# Tuning an antibody Fv against a helix-turn-helix regulator

The starting design was an antibody Fv with loops from both chains resting against a helix-turn-helix transcriptional regulator from the Terrabacteria group. However plausible they look, the structures and binding effects described here are predictions, not measurements.

Target: MKTRIRELRRFYGYNQTELARSIGKTMQAVSKYELDQVEPNIATLIKMANLFNVTIDYLVKRSDYINVNSTK

Starting design: VH: QVQLVQSGAEVKKPGASVKVSCKGSGYDFSLYPIHWVRQAPGQRLEWIGEIKGWSLSAKYNQKFKGRVTLTVDISASTAYMELSSLRSEDTAVYYCARRSGFEAFKIWGQGTLVTVSS VL: DVVMTQSPLSLPVTPGEPASISCRSSQSLLNELGVNLLNWYLQKPGQSPQLLIYGASNRASGVPDRFSGSGSGTDFTLKISRVEAEDVGVYYCMQYLESPFTFGQGTKVEIK

Backbone model:
Amino acid sequence: MKTRIRELRRFYGYNQTELARSIGKTMQAVSKYELDQVEPNIATLIKMANLFNVTIDYLVKRSDYINVNSTK
Amino acid sequence: QVQLVQSGAEVKKPGASVKVSCKGSGYDFSLYPIHWVRQAPGQRLEWIGEIKGWSLSAKYNQKFKGRVTLTVDISASTAYMELSSLRSEDTAVYYCARRSGFEAFKIWGQGTLVTVSS
Amino acid sequence: DVVMTQSPLSLPVTPGEPASISCRSSQSLLNELGVNLLNWYLQKPGQSPQLLIYGASNRASGVPDRFSGSGSGTDFTLKISRVEAEDVGVYYCMQYLESPFTFGQGTKVEIK
């Protein structure tokens, strides 16, 4: 599954260690997500989508539409 | 409602310091950086810097290097900007703003007027 | 630093007529996600800046559809299809591709 994790991480100015801490994972896990070696579970995808303020569909490349949540 | 509420107006003499507070509510304060922007009378908006609540890491506009310090008290959901060695040209309205992803600065504080006069 | 240049700096308008504001950057604002990191703000007298358009062309929630943004790379435009009295104030573009984030000079829109 292709994702926008690397691009969004870089957009927010996180290194892999900072992102990992924000989502309760190791830097090695984040590296594997970005390389498409391991798929994040749903709970982890939700945390990243909330952190980046994007939909899960955008995060996992099901949509190219940036859909921001106005309540956040 | 997501809100940022800033401390009140300040009058300072040249050479003094000022510390402006910015209290966030309605969201997890640690998840979004706070940025600081100022506007001198009749001038454009000017970015001062950012601070990340989760790492306490700050980044500064080099124009203010050595005079500005950004801090956060996560337990109080409050960010602070301290500007030292004040000059008359530092007279401005100082805003905090939350970095909200692709929208960048959607949520702004109400602004704090800092007047530096002899 | 990325230099942002707005034109015009003063824009007297007649209510009901269209208005157009230009913003140019000293370098491309297109990021690796394919988004132009350019926002438009309106600052009404005595108020904080209000987000109108983000990512060059996306209208922020609650912003009337008479506001639209366009452009790519280094050349961007904000259009107001029919100006209303409540639209007066100073309009700013801002780039957020690189730190320091930088703003244009502002365009003061006023009723003539």

Numbering is sequential along each chain. HC and LC mark the antibody's heavy and light chains; unmarked residues belong to the target.

The interface centred on the target's Phe11. HC Phe102, in CDR-H3, lay against it and against Leu8, Val54, Tyr58 and Ile66, while LC Leu33, LC Leu37 and LC Tyr96 also gathered around Phe11. Salt bridges joined HC Lys52 to Glu18 and LC Glu32 to Arg10.

## 1. HC Gly101 and HC Phe102

The first variant had tryptophan in place of HC Gly101, which grazed Phe11 and Tyr12, and valine in place of HC Phe102. The modelled interface deteriorated severely, and no reliable pose emerged. Tryptophan may have crowded the loop while valine underfilled the hydrophobic patch.

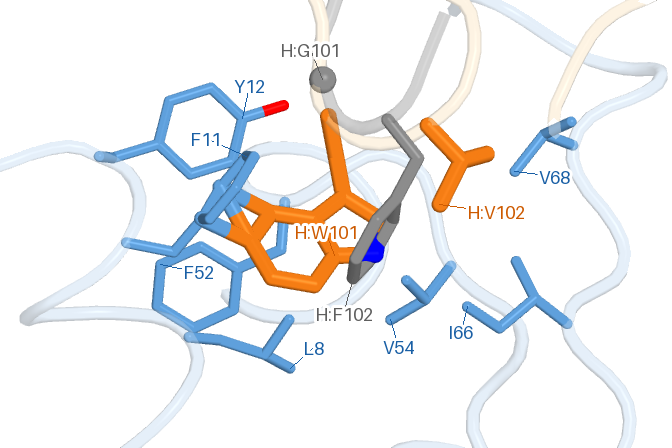
Tryptophan at HC 101 and valine at HC 102 (old side chains gray, new orange), with target residues including Phe11, Tyr12 and Ile66 (blue). These views use one predicted model apiece and draw its polar contacts as dashes; some don't hold up in repeat predictions, and the text doesn't count them.

## 2. HC Pro33 and HC Arg99

Isoleucine went in place of HC Pro33, which had no lasting contact, and methionine in place of HC Arg99, which brushed Phe11. Predicted to bind better, this variant became the current lead. Isoleucine just reached Tyr12, methionine only brushed Phe11, and LC Leu33 stopped packing against Phe11, so the contacts do not explain the gain.

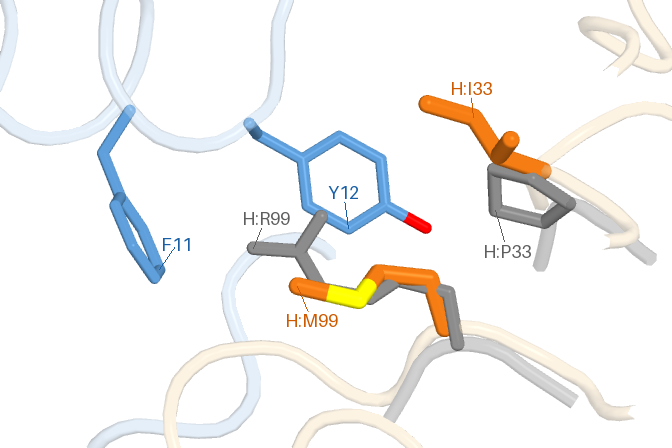
Isoleucine at HC 33 and methionine at HC 99, with Phe11 and Tyr12.

## 3. HC Gly101 and HC Phe102

Next came lysine in place of HC Gly101, which skimmed Phe11, Tyr12 and Phe52, and leucine in place of HC Phe102 on the hydrophobic patch. The result was a predicted loss. The pose shifted, with lysine against Tyr12 and leucine against Phe11 and Val68. Leucine probably could not span the surface the ring had covered, though lysine may also have displaced the loop.

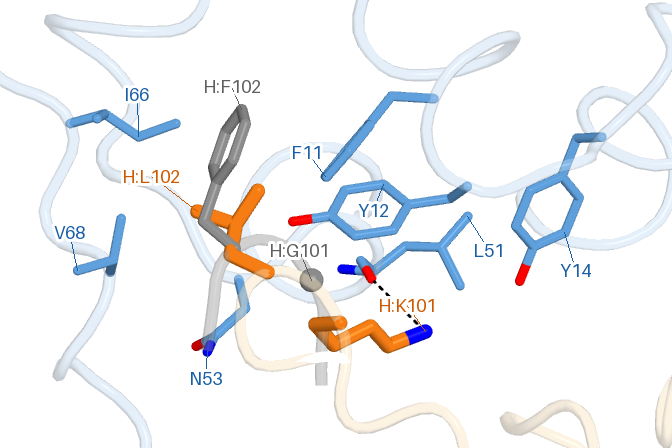
Lysine at HC 101 and leucine at HC 102, with Phe11, Tyr12 and Val68.

## 4. HC Ser55 and HC Gly101

This variant put asparagine in place of HC Ser55, in light contact with Glu18, and proline in place of HC Gly101, beside the target's aromatic rings. It was predicted to bind far worse and could not be placed reliably. Proline may have forbidden a backbone conformation that glycine allowed.

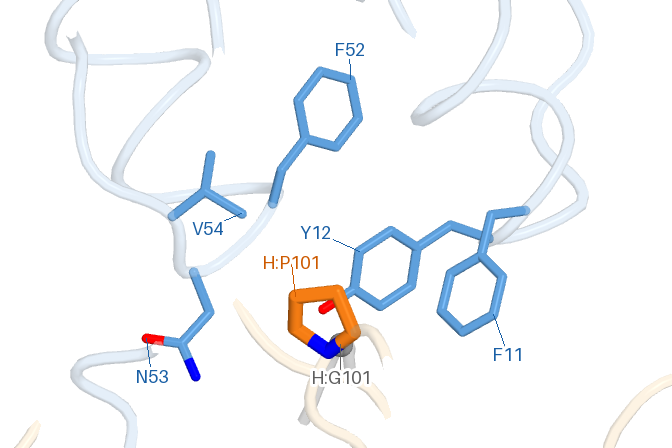
Proline at HC 101, with Phe11, Tyr12 and Phe52.

## 5. HC Phe102 and LC Val35

Arginine in place of HC Phe102 came with lysine in place of LC Val35; both old residues lay against Ile66. A large predicted loss followed, with no dependable pose. Burying positive charges against nonpolar side chains was probably costly.

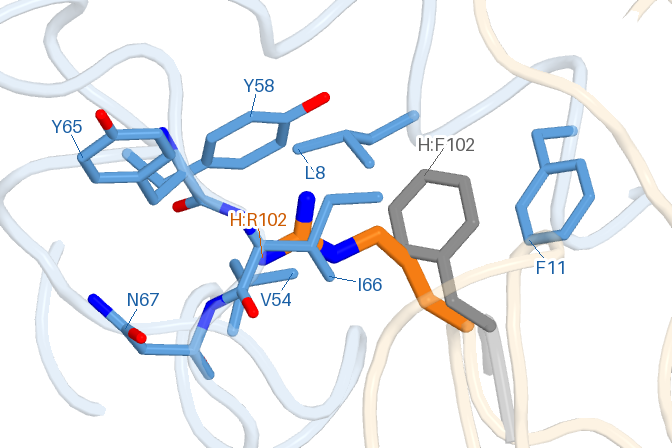
Arginine at HC 102, overlaid on the earlier design's pose, with Leu8, Phe11 and Ile66.

## 6. LC Leu33 and LC Val35

Isoleucine stood in place of LC Leu33, then against Arg4 and Glu7, and leucine in place of LC Val35, against Ile66. The modelled interface deteriorated sharply, leaving the pose uncertain. Both changes preserved hydrophobicity, which suggests that shape and branching mattered in CDR-L1.

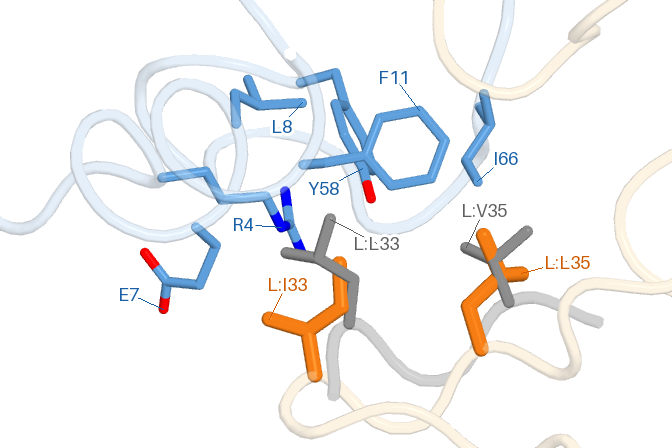
Isoleucine at LC 33 and leucine at LC 35, with Arg4, Glu7 and Ile66.

## 7. HC Lys52 and HC Phe102

Arginine went in place of HC Lys52, which engaged Glu18 and the Gly13 backbone, and tyrosine in place of HC Phe102 on the hydrophobic patch. The variant was predicted to bind much more weakly and had no convincing pose. Arginine may have upset the polar geometry, or the tyrosine hydroxyl may have lacked a partner.

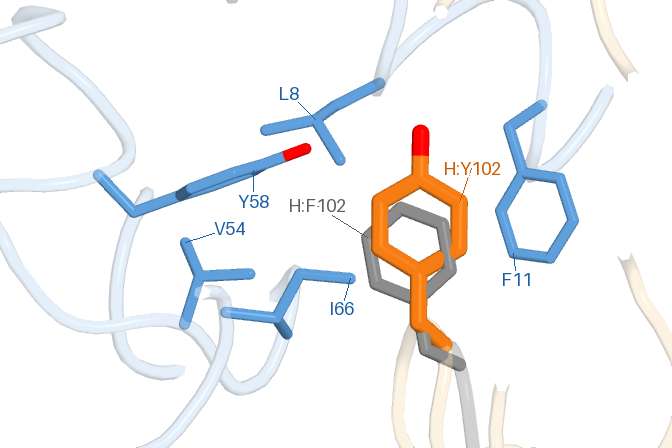
Tyrosine at HC 102, with Leu8, Phe11, Val54, Tyr58 and Ile66.

## 8. HC Trp54 and HC Gly101

Aspartate in place of HC Trp54, which covered Tyr14 and hydrogen-bonded to Glu18, accompanied leucine in place of HC Gly101, near Phe11. The pair was predicted to be very harmful, and no trustworthy pose remained. Repulsion from Glu18 and crowding in CDR-H3 are both plausible causes.

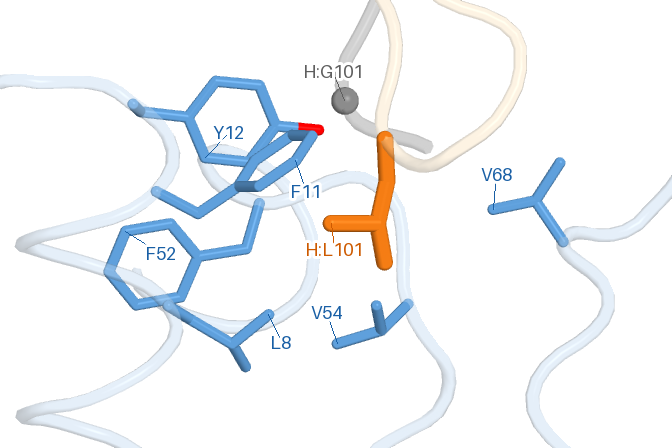
Leucine at HC 101, with Phe11, Tyr12 and Phe52.

## 9. HC Trp54 and LC Leu37

Here tyrosine stood in place of HC Trp54, against Tyr14 and Glu18, and aspartate in place of LC Leu37, against Phe11. The predicted loss was large and the pose unresolved. A carboxylate beside Phe11 seems the likelier cause, although neither change was tested alone.

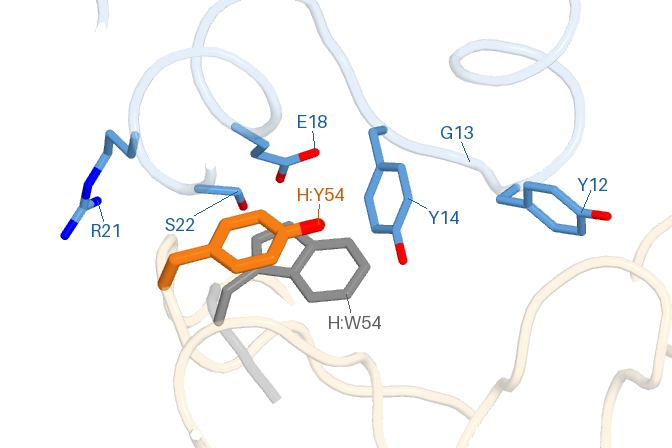
Tyrosine at HC 54, with Tyr14, Glu18 and Arg21.

## 10. LC Glu32 and LC Leu33

Tyrosine went in place of LC Glu32, which rested on Glu7, and phenylalanine in place of LC Leu33, which met Arg4 and Glu7. This variant was predicted to bind far worse. No pose was reliable enough to interpret, but the rings may have been too bulky against the helix.

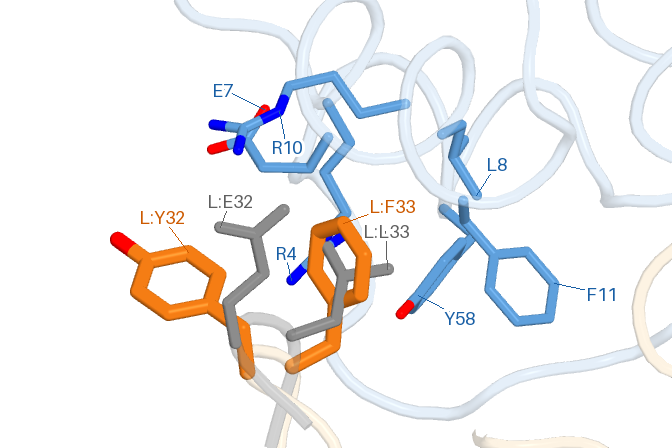
Tyrosine at LC 32 and phenylalanine at LC 33, with Arg4, Glu7 and Arg10.

## 11. HC Ala104 and LC Arg59

Leucine in place of HC Ala104 and phenylalanine in place of LC Arg59 altered positions with no persistent target contact. The modelled interface improved, and the variant became the current lead. Leucine only grazed Phe11, and phenylalanine found no steady partner, so the effect was probably indirect. HC Met99 settled onto Phe11 and Tyr12, and LC Tyr54 onto Ile66, while HC Phe102 gave up Val54 and Tyr58.

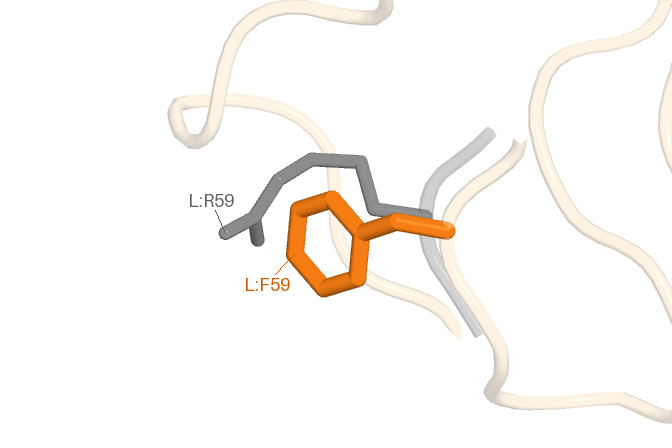
Phenylalanine at LC 59, with no target residue near enough to draw.

## 12. HC Met99 and HC Ser100

Arginine returned in place of HC Met99, now against Phe11 and Tyr12, with threonine in place of HC Ser100, whose backbone hydrogen-bonded to Asn53. Together they brought a large predicted loss. Arginine exchanged the packing for a hydrogen bond to the Phe11 backbone, and threonine merely leaned on Asn53. Losing either original interaction could have been responsible.

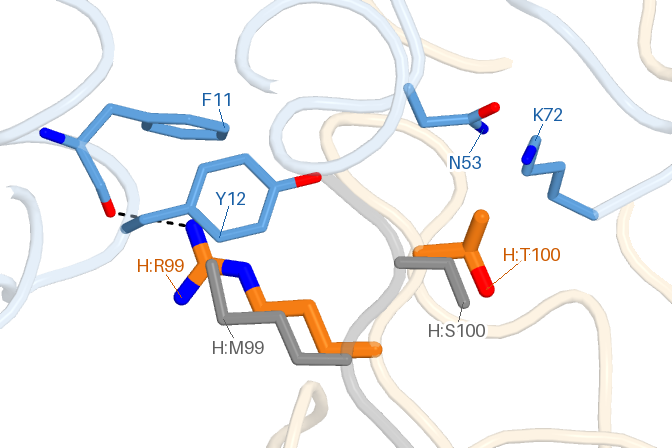
Arginine at HC 99 and threonine at HC 100, with Phe11, Tyr12 and Asn53.

## 13. HC Trp54 and HC Glu103

Phenylalanine went in place of HC Trp54, on Tyr14 and Glu18, and glutamine in place of HC Glu103, which hydrogen-bonded to Asn53. The variant was predicted to bind more tightly and took over as the current lead. Phenylalanine lay along Glu18 and Arg21, while glutamine skimmed Asn53 and Asn67. HC Ile33 and HC Lys52 now packed against Tyr14, and HC Ser55 hydrogen-bonded to Glu18, perhaps because the smaller ring let its neighbours approach.

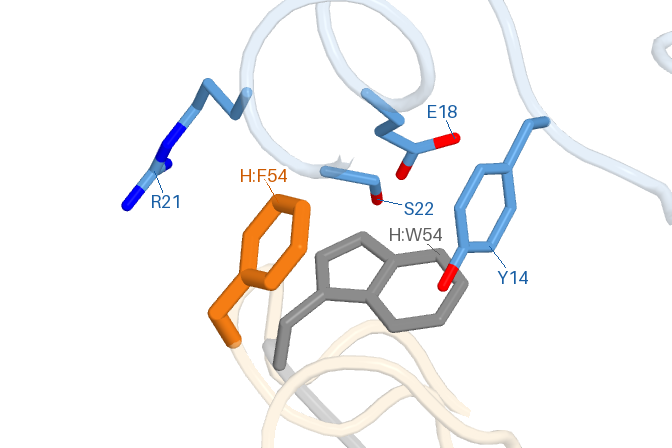
Phenylalanine at HC 54, with Tyr14, Glu18 and Arg21.

## 14. LC Val35 and LC Asn58

This variant carried phenylalanine in place of LC Val35, against Ile66, and tyrosine in place of LC Asn58, against Ser70. The modelled interface deteriorated greatly. Phenylalanine still met Ile66, but tyrosine only brushed Tyr65 and Ile66, and LC Leu33 lost a contact with Leu8. The extra bulk may have disturbed the light chain's fit.

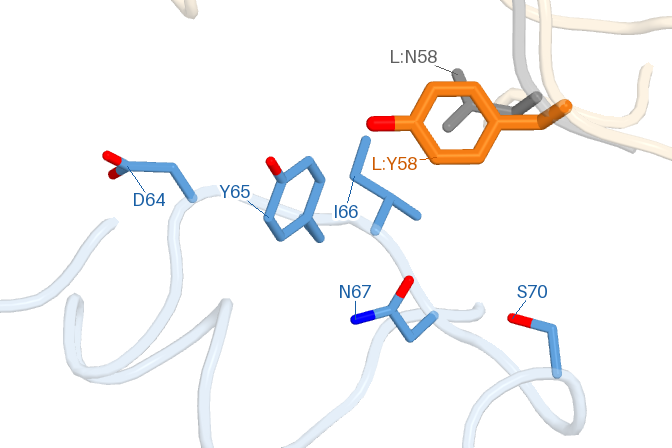
Tyrosine at LC 58, with Tyr65, Ile66 and Ser70.

## 15. HC Leu56 and HC Ser100

Glycine stood in place of HC Leu56, which had no regular target contact, and aspartate in place of HC Ser100, backbone-bonded to Asn53. The pair was predicted to be helpful and was carried into the current lead. Aspartate kept the backbone bond, glycine gained no stable contact, and HC Ser55 let go of Glu18. These contacts leave the gain unexplained.

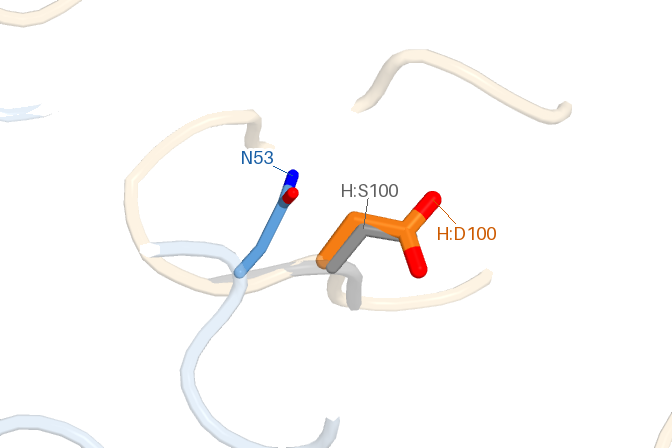
Aspartate at HC 100, with Asn53.

## 16. HC Tyr32 and LC Leu33

Aspartate went in place of HC Tyr32, loosely touching Tyr12, Tyr14, Asn50 and Leu51, and tyrosine in place of LC Leu33, against Arg4, Glu7 and Leu8. The variant was predicted to bind far more weakly, with no secure pose. As in variant 10, a ring may not have fitted at LC 33, though the new charge could also have contributed.

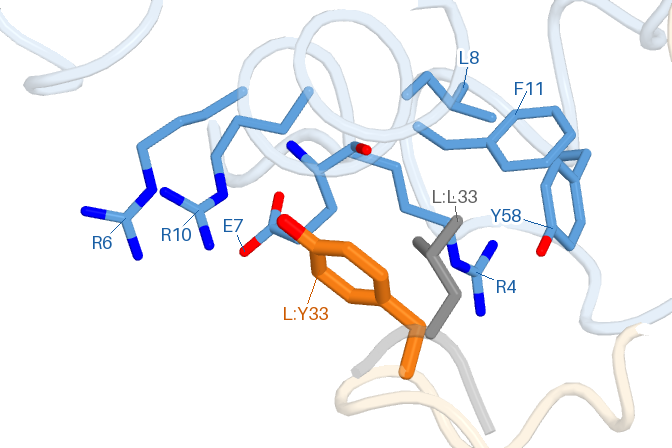
Tyrosine at LC 33, overlaid on the earlier design's pose, with Arg4, Glu7 and Leu8.

## 17. HC Leu31 and HC Gly101

Threonine in place of HC Leu31, which touched Ser22 and bonded through its backbone to Tyr14, came with tryptophan in place of HC Gly101, near Phe11, Tyr12, Phe52 and Asn53. The predicted loss was large, and the pose was indeterminate. Tryptophan again may have lacked room.

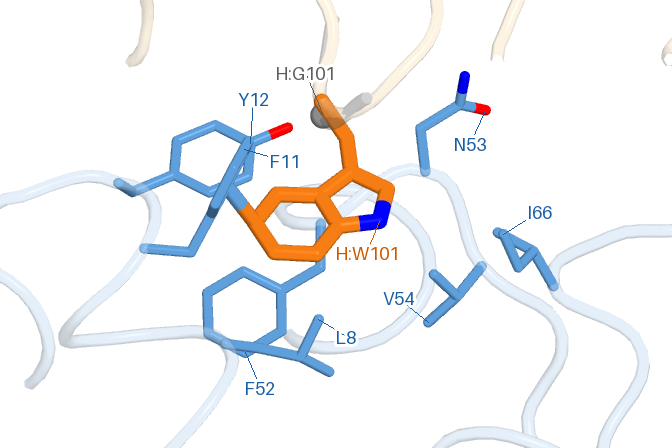
Tryptophan at HC 101, with Phe11, Tyr12, Phe52 and Asn53.

## The final design and what the target wants

Variant 15 was the best overall, predicted to bind far better than the start. It combined the changes from variants 2, 11, 13 and 15.

Final design: VH: QVQLVQSGAEVKKPGASVKVSCKGSGYDFSLYIIHWVRQAPGQRLEWIGEIKGFSGSAKYNQKFKGRVTLTVDISASTAYMELSSLRSEDTAVYYCARMDGFQLFKIWGQGTLVTVSS VL: DVVMTQSPLSLPVTPGEPASISCRSSQSLLNELGVNLLNWYLQKPGQSPQLLIYGASNFASGVPDRFSGSGSGTDFTLKISRVEAEDVGVYYCMQYLESPFTFGQGTKVEIK

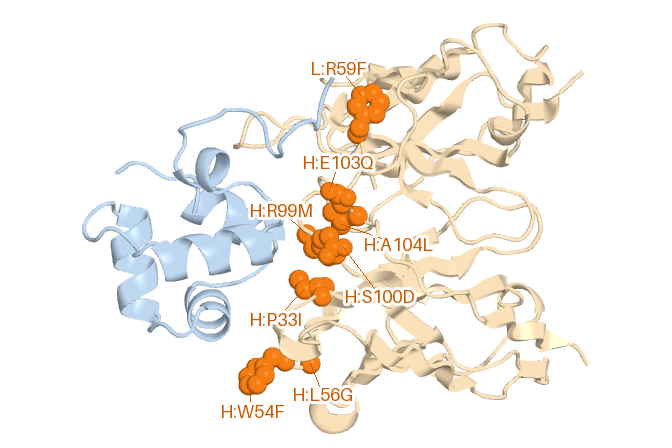
The final complex, with the target pale blue, the binder pale orange and side chains differing from the start as orange spheres.

The predictions favor a closely fitted, largely nonpolar surface around the target's Phe11, supplied by HC Met99, HC Phe102, LC Leu37 and LC Tyr96. Alongside it, they favor leucine at LC 33 against Arg4, Glu7 and Leu8, valine at LC 35 against Ile66, and isoleucine at HC 33 against Tyr12 and Tyr14.

At the rim, they favor complementary charges, with HC Lys52 facing Glu18 and LC Glu32 facing Arg10, plus a backbone hydrogen bond from HC 100 to Asn53. Phenylalanine suited HC 54, beside Arg21, and LC 59, which in the final model lay along Ser70, Thr71 and Lys72.

Because changes came in pairs, preferences at single positions remain inferences. With that caution, the predictions favor keeping HC Gly101 and HC Phe102, and avoiding charges against the hydrophobic patch, rings at LC 33 and larger side chains at LC 35.